Interviewer: How does the starting design, a 70-residue minibinder, sit on its target, an XRE family transcriptional regulator from a Bacillota bacterium?

Target: MNPLADNNQKLPLWMQELLDKVKSITFLADDEEAVFDRCLMAPVICESPLSYDKLEELDEEDDFTRELGKLVNAKWTGTKRELCEKALLLENTFYKIQAGKRLPGRDTIICLSLALGLNVEEAQRLLGYLGYGLSEHIKRDFIIMYCLDKGKSPMEANFILEKCGLRLLGPND

Starting design: MTIKETIAMYKYILRRTITMLKSLRGIIADPSTDPEELDFYKNQLEAYKRRYKTAYQLIAEEERKLRAQQ

The two are predicted to dock like this:
Amino acid sequence: MNPLADNNQKLPLWMQELLDKVKSITFLADDEEAVFDRCLMAPVICESPLSYDKLEELDEEDDFTRELGKLVNAKWTGTKRELCEKALLLENTFYKIQAGKRLPGRDTIICLSLALGLNVEEAQRLLGYLGYGLSEHIKRDFIIMYCLDKGKSPMEANFILEKCGLRLLGPND
Amino acid sequence: MTIKETIAMYKYILRRTITMLKSLRGIIADPSTDPEELDFYKNQLEAYKRRYKTAYQLIAEEERKLRAQQ
């Protein structure tokens, strides 16, 4: 009876499956920033300042750079320009990160993890070197973890993040 | 909402739209993208181009209103 019905929302199967899962789950928060906002009435625990005696404990940052280098060498066979394009990352920023001259933000590590085809366990380890992590109880992180598990790019993840009204990956213009 | 708040909202939408245009162009150019999904992404790219034009026009209209208040 409805031969002229417009099907303007035929999504690829993996997108339909992910969106259905997201709809069926009650998350603690939409993103990691919203978790911080919920804790605004509680004291922020920022009591791990670097002391003069603790400077050598920055070896975790050297460990991050070393681990990233291992993963790039093991997982990527194209050019660095191509990796940066896939990771939604400026080439100059990537060179500074590789050289240990800049600490990447959380989303930069996520984009690199997706672009390199890391699984969830590998991405969590890489994030962990700089004190970050993904939680399946956060909607944005759940989507990212699904994309890691399915080998999706940062660009494909952005399509789902946009559909969910969540903060996108990559630099703003 | 005030005129300034409306402009800020449209500018936020515009920034998201620019990121989505870049993402969709990247998907379409990526050889690893499932070829059965390319028509879907191309249609979405055209939809986001229209969203870009609309947001740009709405910002311009609201900025004109703001200047008329002065």
């Amino acid at each position: 009876m409805n031969p002229l019905a417009d099907n303007n929302q035929k999504l690829p199967l993996w997108m339909q499956e992910l969106l259905d899962k997201v709809k069926s789950i009650t998350f603690l928060a939409d993103d990691e920033e919203a978790v911080f906002d919920r804790c605004l009435m509680a004291p922020v625990i920022c009591e791990s300042p670097l002391s003069y005696d603790k400077l050598e404990e920055l070896d975790e940052e050297d460990d991050f750079t070393r681990e990233l280098g291992k993963l790039v060498n093991a997982k990527w066979t194209g050019t660095k320009r191509e990796l940066c394009e896939k990771a939604l990352l400026l080439e100059n920023t990537f060179y500074k990160i590789q050289a240990g001259k800049r600490l990447p933000g959380r989303d930069t590590i996520i984009c690199l993890s997706l672009a390199l085809g890391l699984n969830v366990e590998e991405a969590q380890r890489l994030l962990g070197y700089l004190g970050y992590g993904l939680s399946e109880h956060i909607k944005r992180d759940f989507i990212i973890m699904y994309c890691l598990d399915k080998g999706k790019s940062p660009m494909e993840a952005n399509f789902i993040l946009e559909k969910c009204g969540l903060r996108l990956l990559g630099p703003n213009d | 909402m005030t005129i300034k708040e409306t402009i800020a909202m449209y500018k936020y939408i515009l920034r998201r739209t620019i990121t989505m245009l870049k993402s969709l162009r990247g998907i379409i150019a990526d050889p690893s993208t499932d070829p059965e999904e390319l028509d879907f992404y191309k249609n979405q790219l055209e939809a986001y181009k229209r969203r870009y034009k609309t947001a740009y026009q709405l910002i311009a209209e609201e900025e004109r209103k703001l200047r008329a208040q002065q």

Designer: All the structures and outcomes here are computed, with none measured by experiment. The binder uses two helices. On the first, M20, L24 and I27 cover a target helix around M155 and F159. On the second, F40 lies against the target's L11, P12, M15 and F159. The binder's R16 and R51 form salt bridges with target E162.

Interviewer: Each candidate is compared with the parent, the best design so far. True or false: L24W with Q44W is predicted to bind about as well as the parent?

Designer: False; predicted binding is far worse. Both original residues touch target F159, and with two tryptophans the binder has no reliable placement. Crowding is plausible, though either substitution could be responsible.

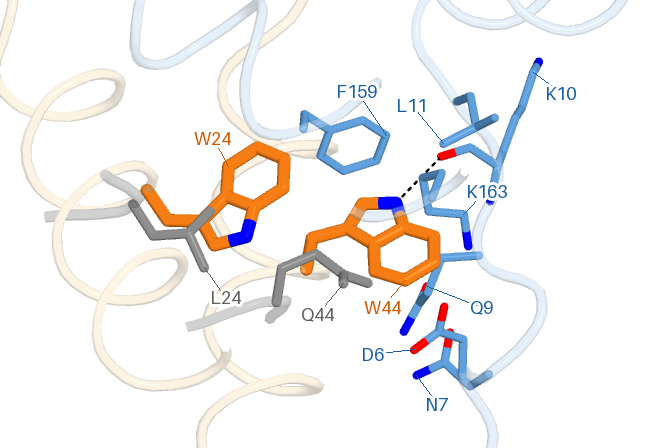
L24W and Q44W near target Q9, L11 and F159, with old side chains gray, new ones orange and target residues blue. Throughout, dashed lines are the polar contacts of just the one model drawn; the text follows the consensus of the predictions, so the two can differ.

Interviewer: Should I expect R16N to leave binding intact, or change it?

Designer: Expect it to stay intact. Asparagine loses the salt bridge to target E162 and a hydrogen bond to the L166 backbone, but still touches L168. Those polar links seem dispensable here. With no gain, the parent stays.

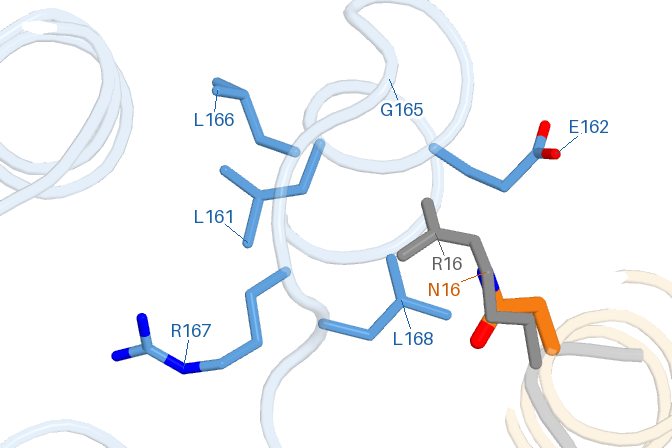
R16N beside target E162, L166 and L168.

Interviewer: Is weaker binding predicted for S23I?

Designer: No, better binding is predicted. Serine touches target M155 and hydrogen-bonds to N158. Isoleucine gives up that bond but rests against M155, N158, F159 and E162, so broader nonpolar contact probably helps. Elsewhere, binder R16 and T19 trade contact with target L168 for new links to E162, and binder E37 gains a salt bridge to target K152. This candidate becomes the parent.

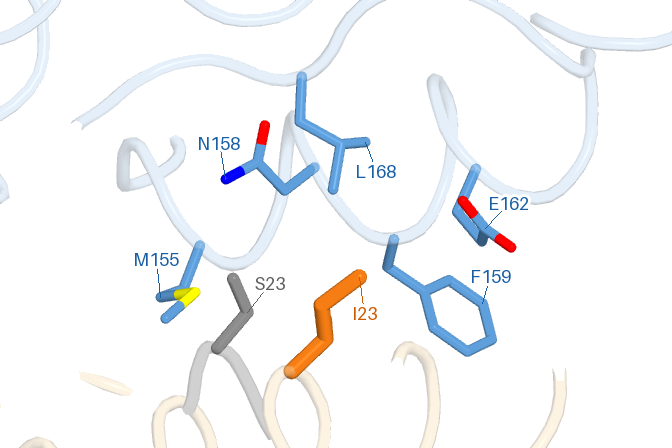
S23I among target M155, N158, F159 and E162.

Interviewer: My claim is that I27T and the parent are modelled to bind about equally. True or false?

Designer: False; it is modelled to bind far worse. Isoleucine lies against target M155 and E156. With threonine the binder sits differently, and that residue only grazes target L103. The smaller, more polar side chain presumably cannot secure this end of the helix.

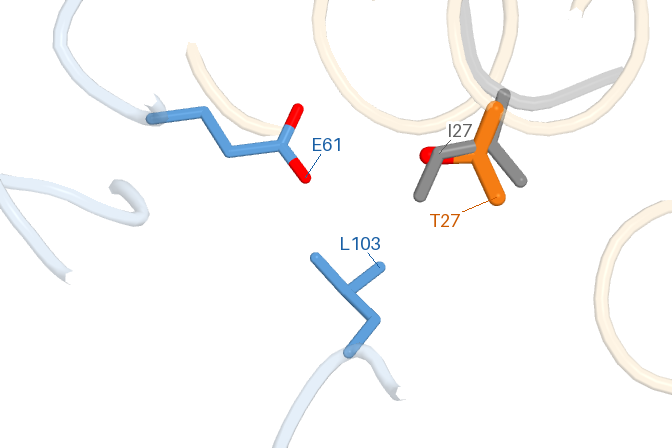
I27T near target E61 and L103, with the parent overlaid on the candidate.

Interviewer: Should I expect T19R with Q44E to change binding?

Designer: Yes, for the better in the prediction, and both carry forward. Arginine keeps threonine's contact with target E162 and adds a salt bridge to it. Glutamate keeps the hydrogen bond that the parent's glutamine makes to target Q9 and adds one to N7, while binder N43 also bonds to Q9. Both substitutions suit their polar surroundings, so I cannot divide the credit.

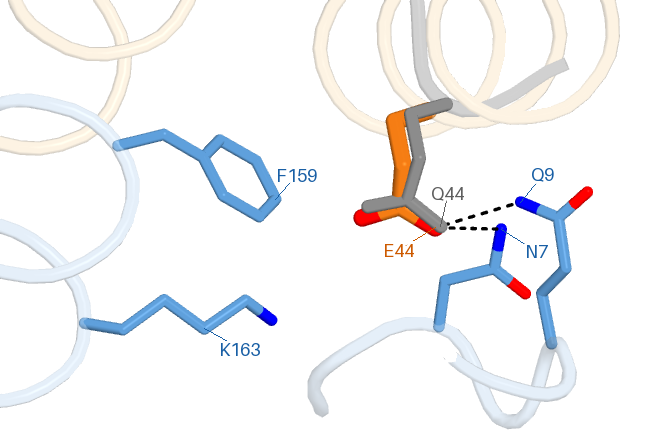
Q44E near target N7, Q9, F159 and K163.

Interviewer: Would E37R with F40W be expected to bind less well than the parent?

Designer: Yes, far weaker binding is predicted. Binder E37 hydrogen-bonds to target W14 and pairs with K152, while binder F40 fills a largely hydrophobic patch. The candidate docks differently, leaving arginine near the target's similarly charged R102 and tryptophan without a lasting partner. Charge reversal, bulk or both could be the cause.

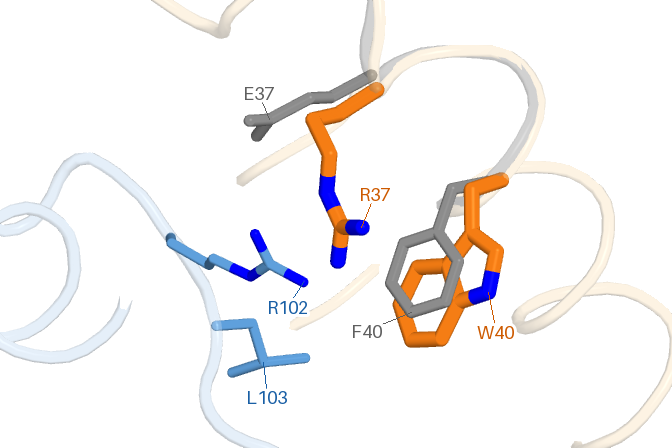
E37R and F40W with target R102 and L103, the parent overlaid on the candidate.

Interviewer: True or false: Y12K leaves computed binding about equal?

Designer: False; computed binding improves, and K12 joins the parent. Neither tyrosine nor lysine touches the target consistently, so the contacts do not explain the gain.

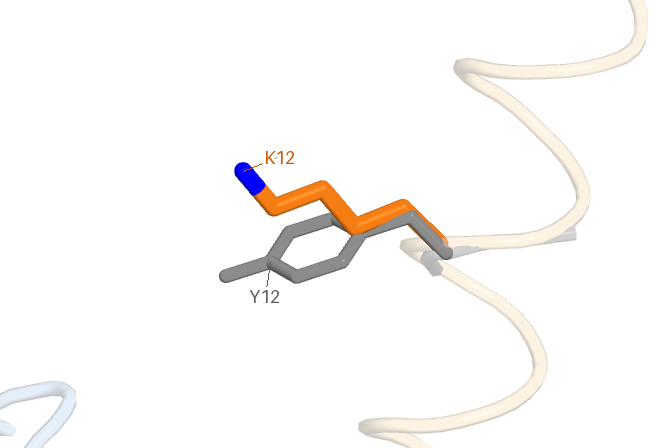
Y12K, with no target residue near enough to draw.

Interviewer: Should I expect R50K to preserve binding or alter it?

Designer: Preserve it, by the prediction. Neither side chain holds a target contact, and the positive charge is conserved. The parent keeps R50.

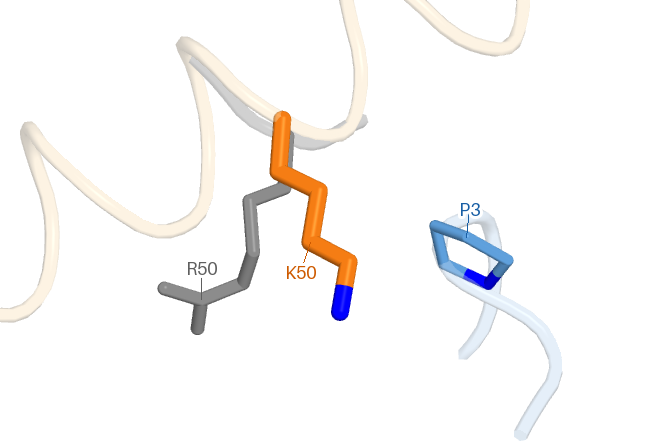
R50K with target P3.

Interviewer: Would you anticipate a loss from T2S with E37D?

Designer: No, comparable binding is expected. Binder position 2, in a loop, has no stable target partner either way. Aspartate retains glutamate's links to target P12, W14 and K152, and binder Y41 picks up target F159. Neither substitution is kept.

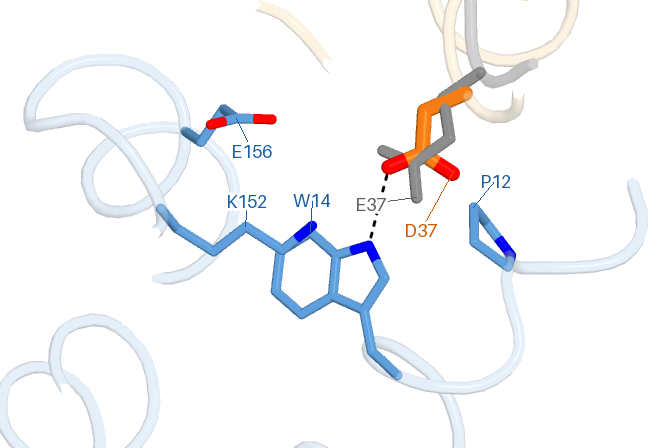
E37D beside target P12, W14, K152 and E156.

Interviewer: Suppose I claim that E37D with N43Q roughly matches the parent in predicted binding.

Designer: True, so the parent stands. Aspartate behaves as before. Glutamine still touches target Q9 but loses asparagine's hydrogen bond to it, suggesting that bond matters little.

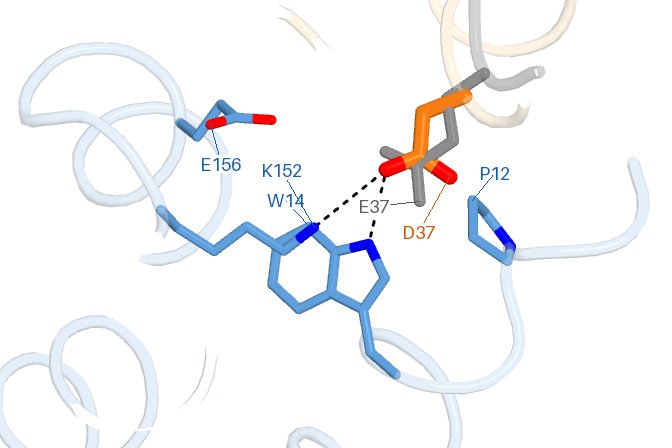
E37D from this pair, near target W14 and K152.

Interviewer: And should I expect E37D alone to leave binding intact?

Designer: Yes, modelled binding is about the same. The shorter acid still reaches target W14 and K152, and remains near the negative charge of E156. Binder Y41 gains contact with target F159, while binder R51 stops leaning on target L4. Either acid appears to serve, and E37 stays.

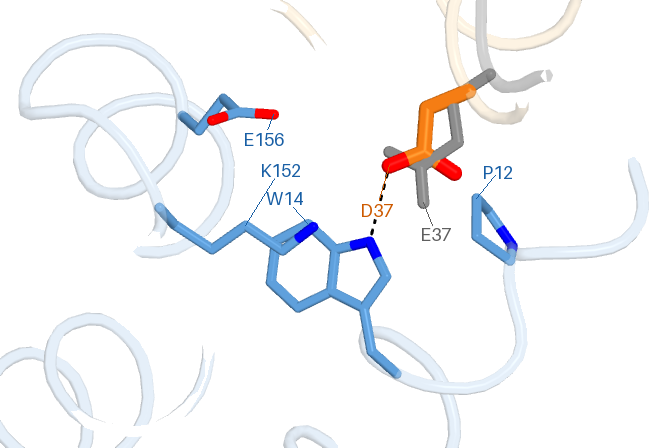
E37D alone, with target P12, W14, K152 and E156.

Interviewer: Is weaker binding expected if I23S restores the serine?

Designer: Yes, much weaker binding is predicted. Isoleucine now spans target M155, N158, F159, E162 and L168, whereas serine only touches M155 and hydrogen-bonds to N158. The binder shifts, and its Y10 and I13 lose target L4. Again, a hydrogen bond seems a poor exchange for nonpolar coverage here.

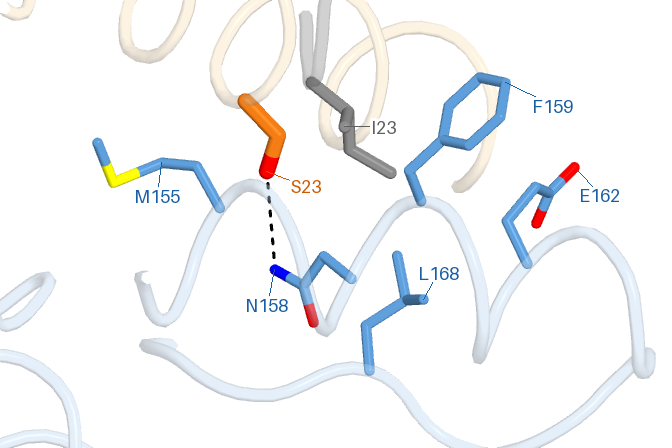
I23S among target M155, N158, F159, E162 and L168.

Interviewer: True or false: E61Y and the parent have about equal predicted affinity?

Designer: True. This position, late in the binder's second helix, makes no persistent contact with the target as either residue. The parent is unchanged.

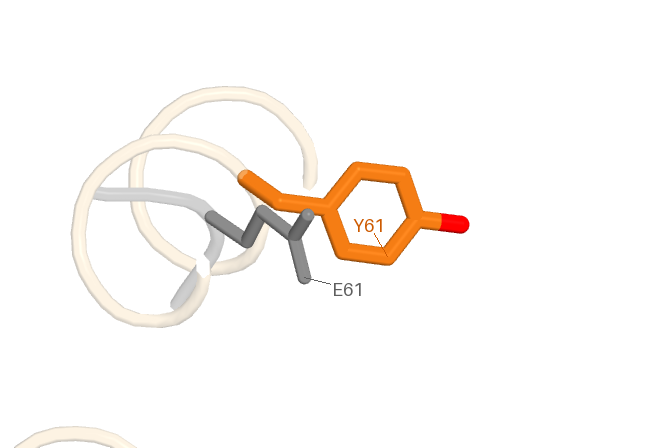
E61Y, with no target residue within drawing range.

Interviewer: Should I expect F40M with E44Y to leave binding intact, or change it?

Designer: Expect a large change for the worse. The parent's F40 ring meets target L11, P12, M15 and F159, and its E44 bonds to target N7 and Q9. The candidate finds no dependable docking arrangement. Losing the ring, replacing the acid or both may account for that.

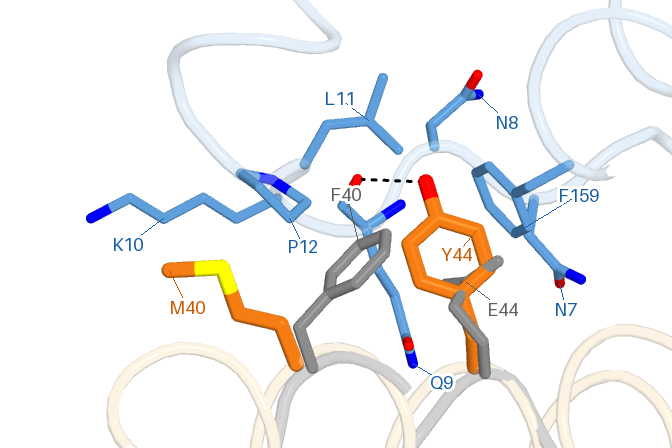
F40M and E44Y near target N7, Q9, L11 and F159.

Interviewer: Would F40Y be expected to bind less well than the parent?

Designer: Yes, far less well in the prediction. Tyrosine touches the same target residues and keeps the backbone hydrogen bond to Q9, so the contacts do not explain it. One possibility is that its hydroxyl is costly to bury in nonpolar surroundings.

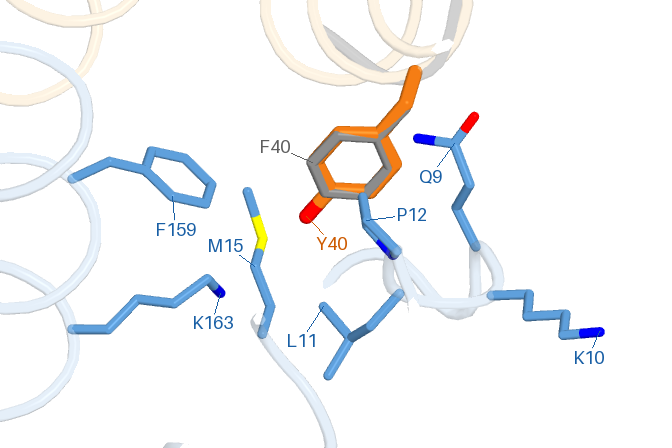
F40Y among target Q9, L11, P12, M15 and F159.

Interviewer: Which design comes out best?

Designer: The one carrying Y12K, T19R, S23I and Q44E. It is predicted to bind far better than the start, with a confidently modelled interface.

Final design: MTIKETIAMYKKILRRTIRMLKILRGIIADPSTDPEELDFYKNELEAYKRRYKTAYQLIAEEERKLRAQQ

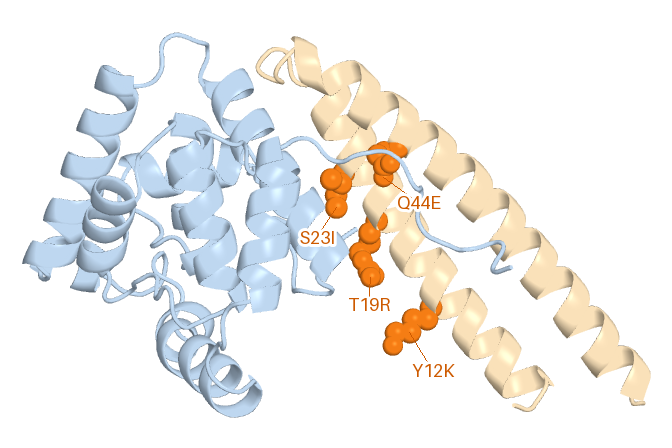
The final complex, with the target pale blue, the binder pale orange and side chains that differ from the start as orange spheres.

Interviewer: What does this target want from a binder?

Designer: The predictions favor a hydrophobic center, with binder M20, I23, L24 and I27 over the target helix bearing M155 and F159, and phenylalanine at binder position 40 against target L11, P12 and M15. Single substitutions support I23, I27 and F40 most directly.

Around that center they favor complementary polar groups: an acid at binder position 37 for target W14 and K152 and, judged only as a pair, binder R19 for target E162 and binder E44 for target N7 and Q9. The binder's Y10, I13, T54 and L58 also gather around target L4, though no substitution probes them.

They disfavor serine at binder position 23, threonine at 27 and even tyrosine at 40. Large aromatics at 24 or 44, tryptophan or methionine at 40, and arginine at 37 also look risky, but that evidence comes only from paired substitutions.